# Fitting a minibinder to a STAS/SEC14 domain protein

A tryptophan sits near the end of a helix in a STAS/SEC14 domain-containing protein from Croceivirga radicis, right beside a phenylalanine. This aromatic pair and a neighboring polar stretch form the site for a 94-residue minibinder. Every structure and change in binding described here comes from prediction, not experiment.

Target: MLVLKRYIGLIKARSSMAFTINWLDSGVYVNHYGDVWVSDIHKTDNLLYGDERFNSISFQIYDMTGLEKVFEGEKEIKTVVGYDMGATFWKNKMKVAVVSDNNPMVEELYHVYKEGMAHTSWEINLFKTLEEAKSWCGSLKANFLDQ

Starting binder: GEEEKEELKKAIIKARQQLFSLPMELVVPGAENKTREEILDIFDRLADLIAAFDPELAEEARERYNQAETKQEMADVIIEFIKRFAEVMQEMLQ

Here is the predicted structure of the unmutated complex.
Amino acid sequence: MLVLKRYIGLIKARSSMAFTINWLDSGVYVNHYGDVWVSDIHKTDNLLYGDERFNSISFQIYDMTGLEKVFEGEKEIKTVVGYDMGATFWKNKMKVAVVSDNNPMVEELYHVYKEGMAHTSWEINLFKTLEEAKSWCGSLKANFLDQ
Amino acid sequence: GEEEKEELKKAIIKARQQLFSLPMELVVPGAENKTREEILDIFDRLADLIAAFDPELAEEARERYNQAETKQEMADVIIEFIKRFAEVMQEMLQ
Repeated sequence: MLVLKRYIGLIKARSSMAFTINWLDSGVYVNHYGDVWVSDIHKTDNLLYGDERFNSISFQIYDMTGLEKVFEGEKEIKTVVGYDMGATFWKNKMKVAVVSDNNPMVEELYHVYKEGMAHTSWEINLFKTLEEAKSWCGSLKANFLDQ
Repeated sequence: GEEEKEELKKAIIKARQQLFSLPMELVVPGAENKTREEILDIFDRLADLIAAFDPELAEEARERYNQAETKQEMADVIIEFIKRFAEVMQEMLQ
């Protein structure tokens, strides 16, 4: 009974939105926060690839600084890798920045993702601050994330 | 007119979304660990998707797939035609 109650509680928590997507002139900013499943990252990819604005961006910033817990792991990241590999056939030039400040759960998943994408044309990097990510993406002068 | 052009754009973006999911199925698990029937199912879905937009390209894909002898060759055909269909769809949007 206690195990079932915890499982039901996890299902309810997963049903709430744990990310936002902000489209920019040359890129997209995705903020993942709170308790996040790796399959939610796959869901954000699906939303980006189903949007016509994907045609015109040159960077994606995934802000993970607001994560509290990450559920799911390497198997699910490999699914994200496969989906993003498909996208590289459409858009052969892209910068993907992950932002996380010494979160070992994020770093572990990042390394699996980067390794899986290593043979693609996309550039994948991890930064401790959003400012570093913006600089790398060529968007230092854009005030798109000042909320 | 403009209505048909907007409907084509929506159809292409929906097809793109489906197309991007196909490499995932080839790499989890990889082709070496799939049956020929599993690889054929992925190919058939690709070919049907192409046929809705470019029936001649779909026929070419089927001819190339039928010539493939190994599972790796079949997977290579799938990846090649994913790339070629992505190019076709991008040209349609221009």

At the start, the binder's helix 1 runs across the site, from K9 by the target's E52 to M24 by its H42. Helix 4 lies against the target's F89 and W90. All mutations are in the binder, and each round is built on, and compared with, the best design so far.

## Round 1: I13L and I79N

Together, I13L and I79N are computed to be unfavorable. Leucine shifts position 13 from the target's G50 toward D51, while asparagine hardly reaches the F89 ring that I79 rested against. Binder V28 also loses the target's K78. Either mutation could be responsible, and both are dropped.

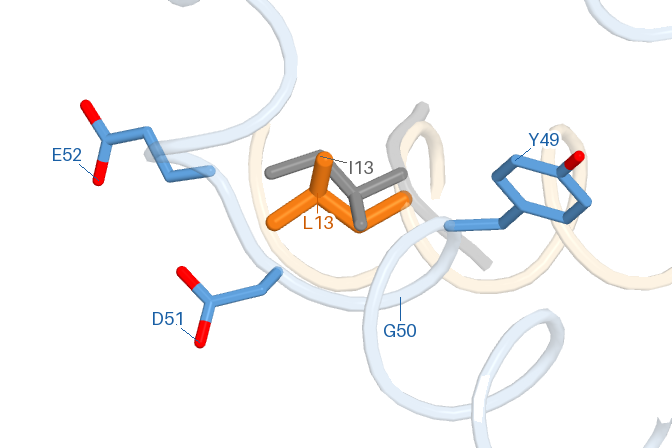
I13L near target G50, D51 and E52, with the old side chain in gray, the new one in orange and the target's residues in blue. Here and below, any dashes link polar atoms that lie close in one sampled model; only those that persist from model to model count as bonds in the text.

## Round 2: K9H

K9H is computed to be neutral. A hydrogen bond replaces the salt bridge to the target's E52, so a full positive charge seems unnecessary here. Lysine stays.

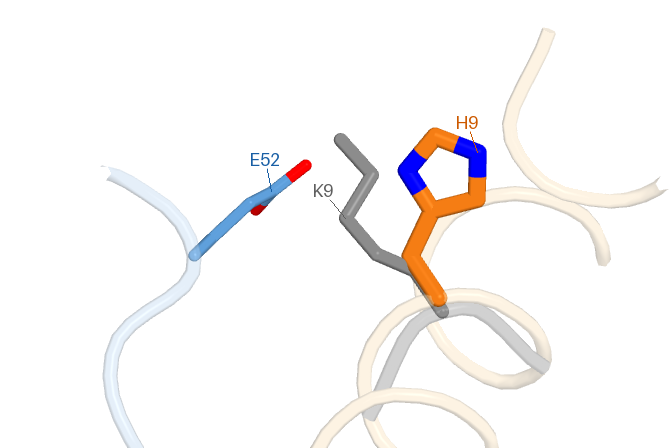
K9H beside target E52.

## Round 3: P23A

The mutation P23A is computed to be favorable and is kept. Alanine only grazes the target's G86, where proline made firm contact, but binder M24 now reaches the target's Y83, and V27 meets G82 and M85. Removing a proline probably lets this end of helix 1 settle against the target, even though V28 loses K78.

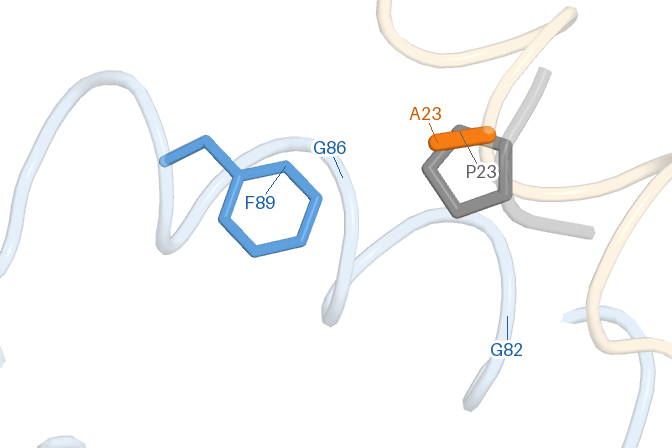
P23A with target G82, G86 and F89.

## Round 4: I13T

I13T is computed to be unfavorable, so isoleucine remains. Threonine still touches the target's G50 but not E52, and the binder's K9 loses its salt bridge. A smaller, more polar side chain likely covers this patch less well.

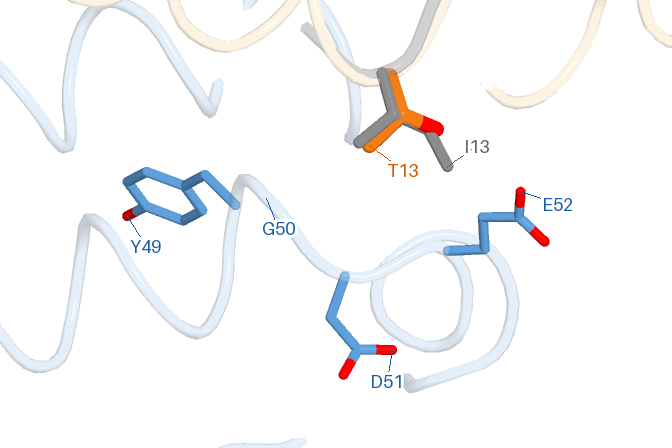
I13T near target G50 and E52.

## Round 5: A86I

A86I, in helix 4, is computed to be favorable and joins the best design so far. Alanine scarcely reaches the target's F89 and W90, whereas isoleucine presses against both. The added hydrocarbon plausibly fills a gap beside the rings.

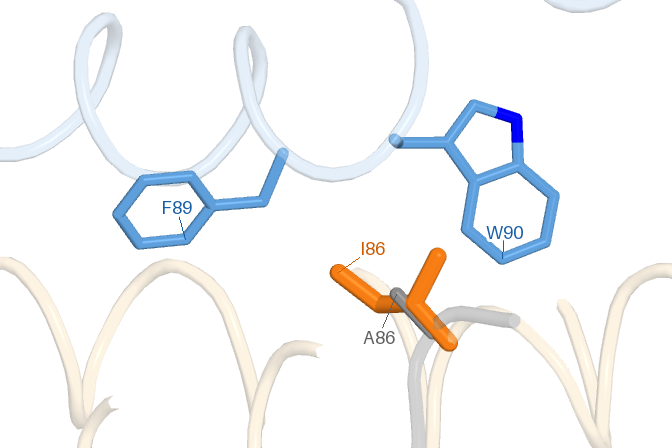
A86I beside target F89 and W90.

## Round 6: F20Y, A23S and L93A

The combination of F20Y, A23S and L93A is computed to be strongly unfavorable and is discarded. The binder can no longer be placed reliably, so its new contacts are unknown. Beforehand, F20 nestles among the target's Y49, Y83, G86, A87 and W90, and L93 leans on W90. Burying a hydroxyl or losing the leucine could be costly, but the three effects cannot be separated.

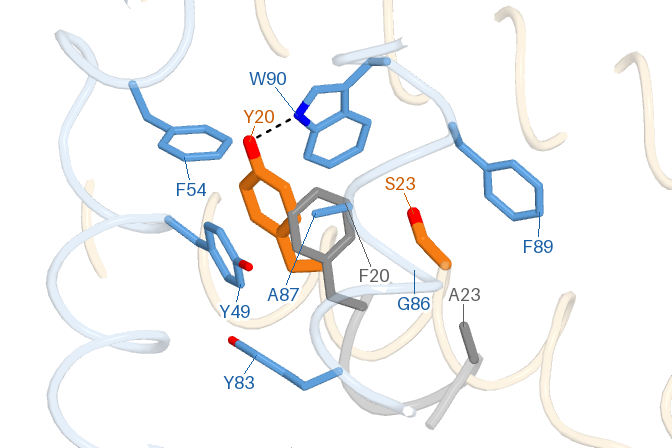
F20Y and A23S with target Y49, Y83, G86, F89 and W90.

## Round 7: M24E and V27L

As a pair, M24E and V27L are computed to be favorable, and both carry forward. Glutamate keeps methionine's contacts with the target's T79, G82 and Y83 and adds a hydrogen bond to H42. Leucine stays on the target's M85 and trades G82 for F89. The polar bond, the larger nonpolar side chain or both may explain the gain.

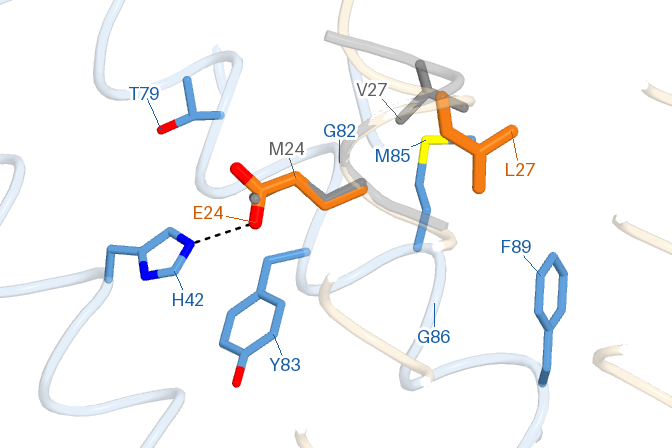
M24E and V27L with target H42, Y83, M85 and F89.

## Round 8: M89L

With M89L, the change is computed to be neutral. Both nonpolar side chains lie against the target's W90, apparently about equally well. Methionine is retained.

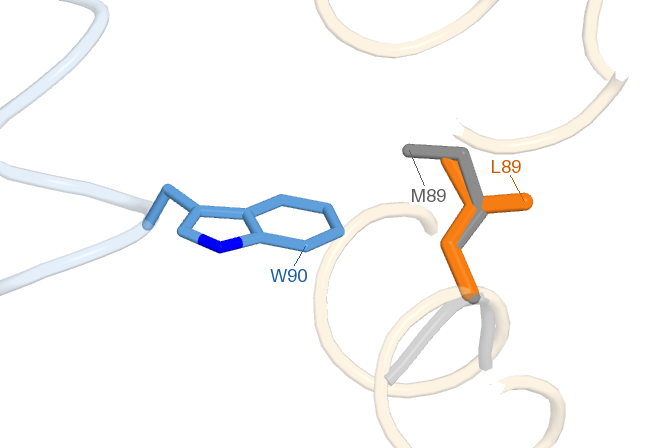
M89L beside target W90.

## Round 9: L26V, L27F and A31P

L26V, L27F and A31P are computed to be favorable as a set, and all are adopted. Phenylalanine holds on to the target's M85 and F89 and also covers G82, where the lack of a side chain leaves room for a ring. Binder P29 loses touch with the target's K78. Positions 26 and 31 make no lasting target contact before or after, but they could shape the helix end and loop, so F27 cannot take sole credit.

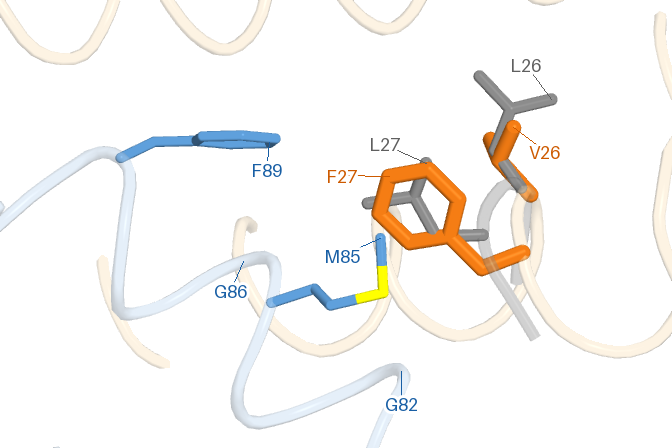
L27F and L26V with target G82, M85 and F89.

## Round 10: K9R and F20M

Combining K9R with F20M is computed to be unfavorable, and neither is kept. Arginine preserves the salt bridge to the target's E52, though not lysine's close packing. Methionine touches the same target residues as F20. A flexible chain may fill that aromatic pocket less snugly than a ring, but the contacts alone do not settle the cause.

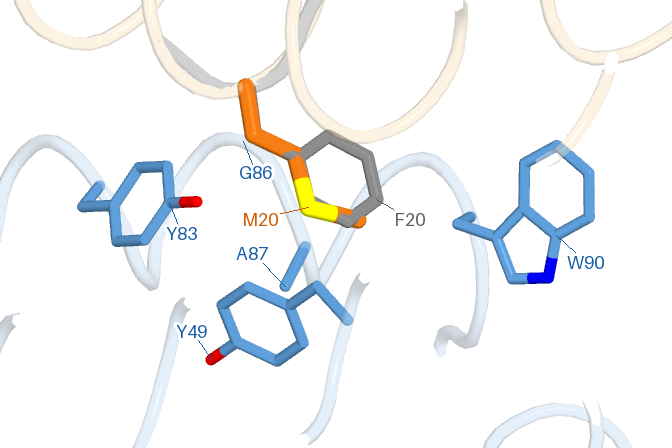
F20M among target Y49, Y83, G86, A87 and W90.

## Round 11: K83A and L93D

K83A with L93D is computed to be unfavorable and is set aside. Alanine still meets the target's F89, but the binder's I82 no longer does. Aspartate gives up leucine's contact with the target's W90 for a hydrogen bond to N55. That bond may be poor compensation for weaker coverage of the aromatic pair.

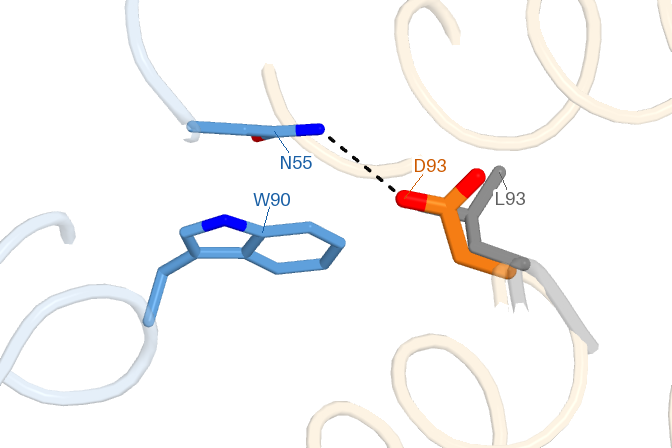
L93D near target N55 and W90.

## Round 12: R16H

On its own, R16H is computed to be strongly unfavorable. Arginine hydrogen bonds to the target's N55 and the backbone of Y49 and D51, while lying against F54 and W90. With histidine, no dependable binding arrangement emerges. It is probably too short, with too few hydrogen bond donors, to take over that network. R16 stays.

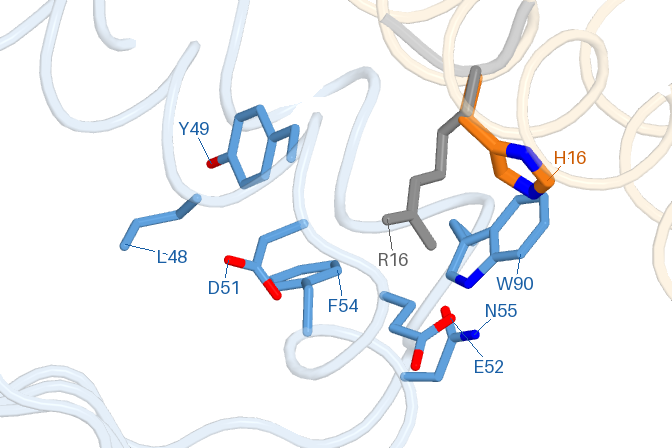
R16H laid onto the earlier design's pose, with target Y49, D51, F54, N55 and W90.

## Round 13: V28A

The loop mutation V28A is computed to be neutral and is not carried forward. Alanine still reaches the target's T79, and binder E24 gains some packing against H42. Valine's extra bulk seems to add little at this edge.

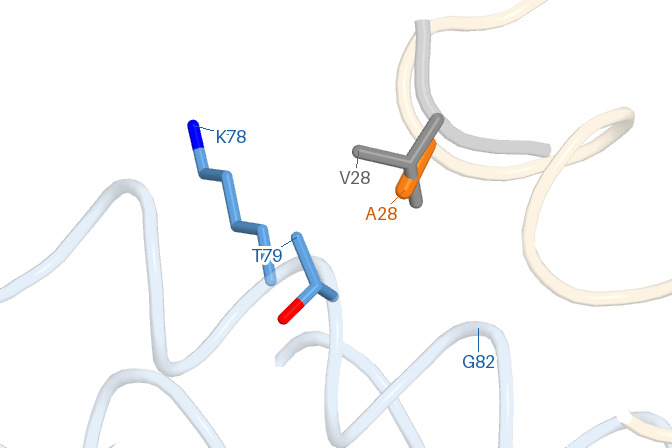
V28A near target K78, T79 and G82.

## Round 14: I13L, E24N and K83R

Taken together, I13L, E24N and K83R are computed to be unfavorable, and none is retained. Leucine adds contact with the target's D51, and arginine stays against F89. The shorter asparagine loses the hydrogen bond to the target's H42 and the contact with T79, while binder F27 and V28 slip off G82 and T79, respectively. This end of the interface may be loosening, although I13L also appears in unfavorable round 1 and could share the blame.

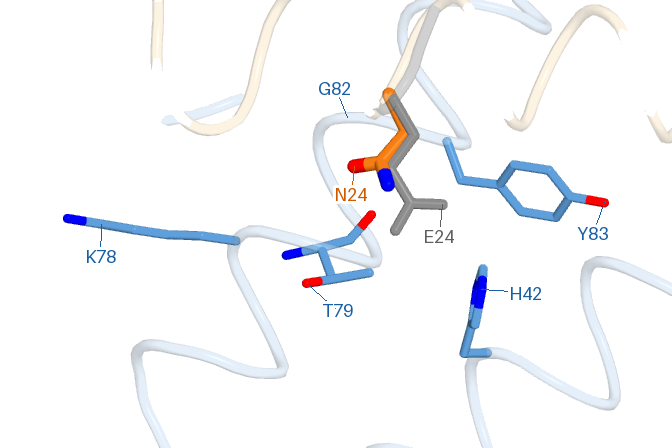
E24N with target H42, T79, G82 and Y83.

## Round 15: K9E, I79V and I86V

The net effect of K9E, I79V and I86V is computed to be neutral, leaving the best design so far unchanged. Both valines preserve the isoleucines' contacts with the target's aromatic pair. Glutamate replaces the salt bridge with a like charge near the target's E52, although binder E6 is no longer close to that residue and E24 gains packing on H42. These positions look tolerant, but opposing effects could be canceling.

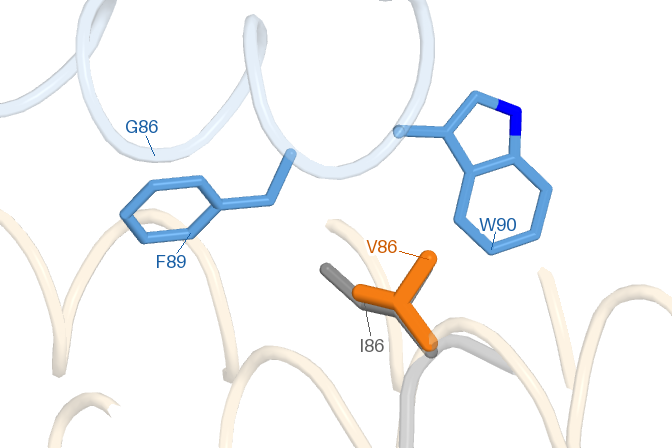
I86V with target G86, F89 and W90.

## The resulting design

The best design overall comes from round 9 and differs from the start by P23A, M24E, L26V, V27F, A31P and A86I. It is computed to be far more favorable than the starting binder, with a confidently predicted interface.

Final binder: GEEEKEELKKAIIKARQQLFSLAEEVFVPGPENKTREEILDIFDRLADLIAAFDPELAEEARERYNQAETKQEMADVIIEFIKRFIEVMQEMLQ

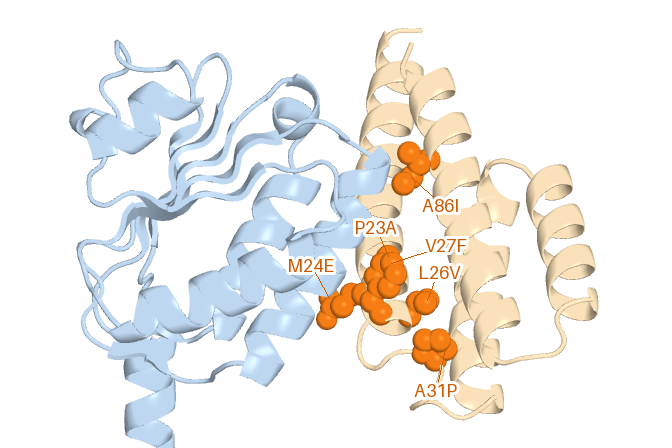
The final complex, with the target in pale blue, the binder in pale orange and side chains that differ from the start as orange spheres.

## What this target wants

The predictions most clearly favor arginine at binder position 16, linking the target's backbone and N55 to its W90. Around it, they favor I13 over the target's G50 and E52, and F20 in the aromatic pocket, though F20 is only ever changed alongside other residues. Binder Q17 hydrogen bonds to the target's N46 but is untested.

At the end of helix 1, alanine is preferred to proline at position 23. Glutamate at 24, reaching the target's H42, and phenylalanine at 27, covering its M85 and F89, each belong to a favorable combination. On helix 4, the predictions favor nonpolar cover for the target's F89 and W90, especially a branched side chain at binder position 86. Positions 9, 28 and 89 appear more forgiving.

The changes to avoid, by these predictions, are histidine at 16 and threonine at 13. With less certainty, so are replacing F20, shortening E24 and putting polar residues at binder positions 79 or 93, which face the target's aromatic pair.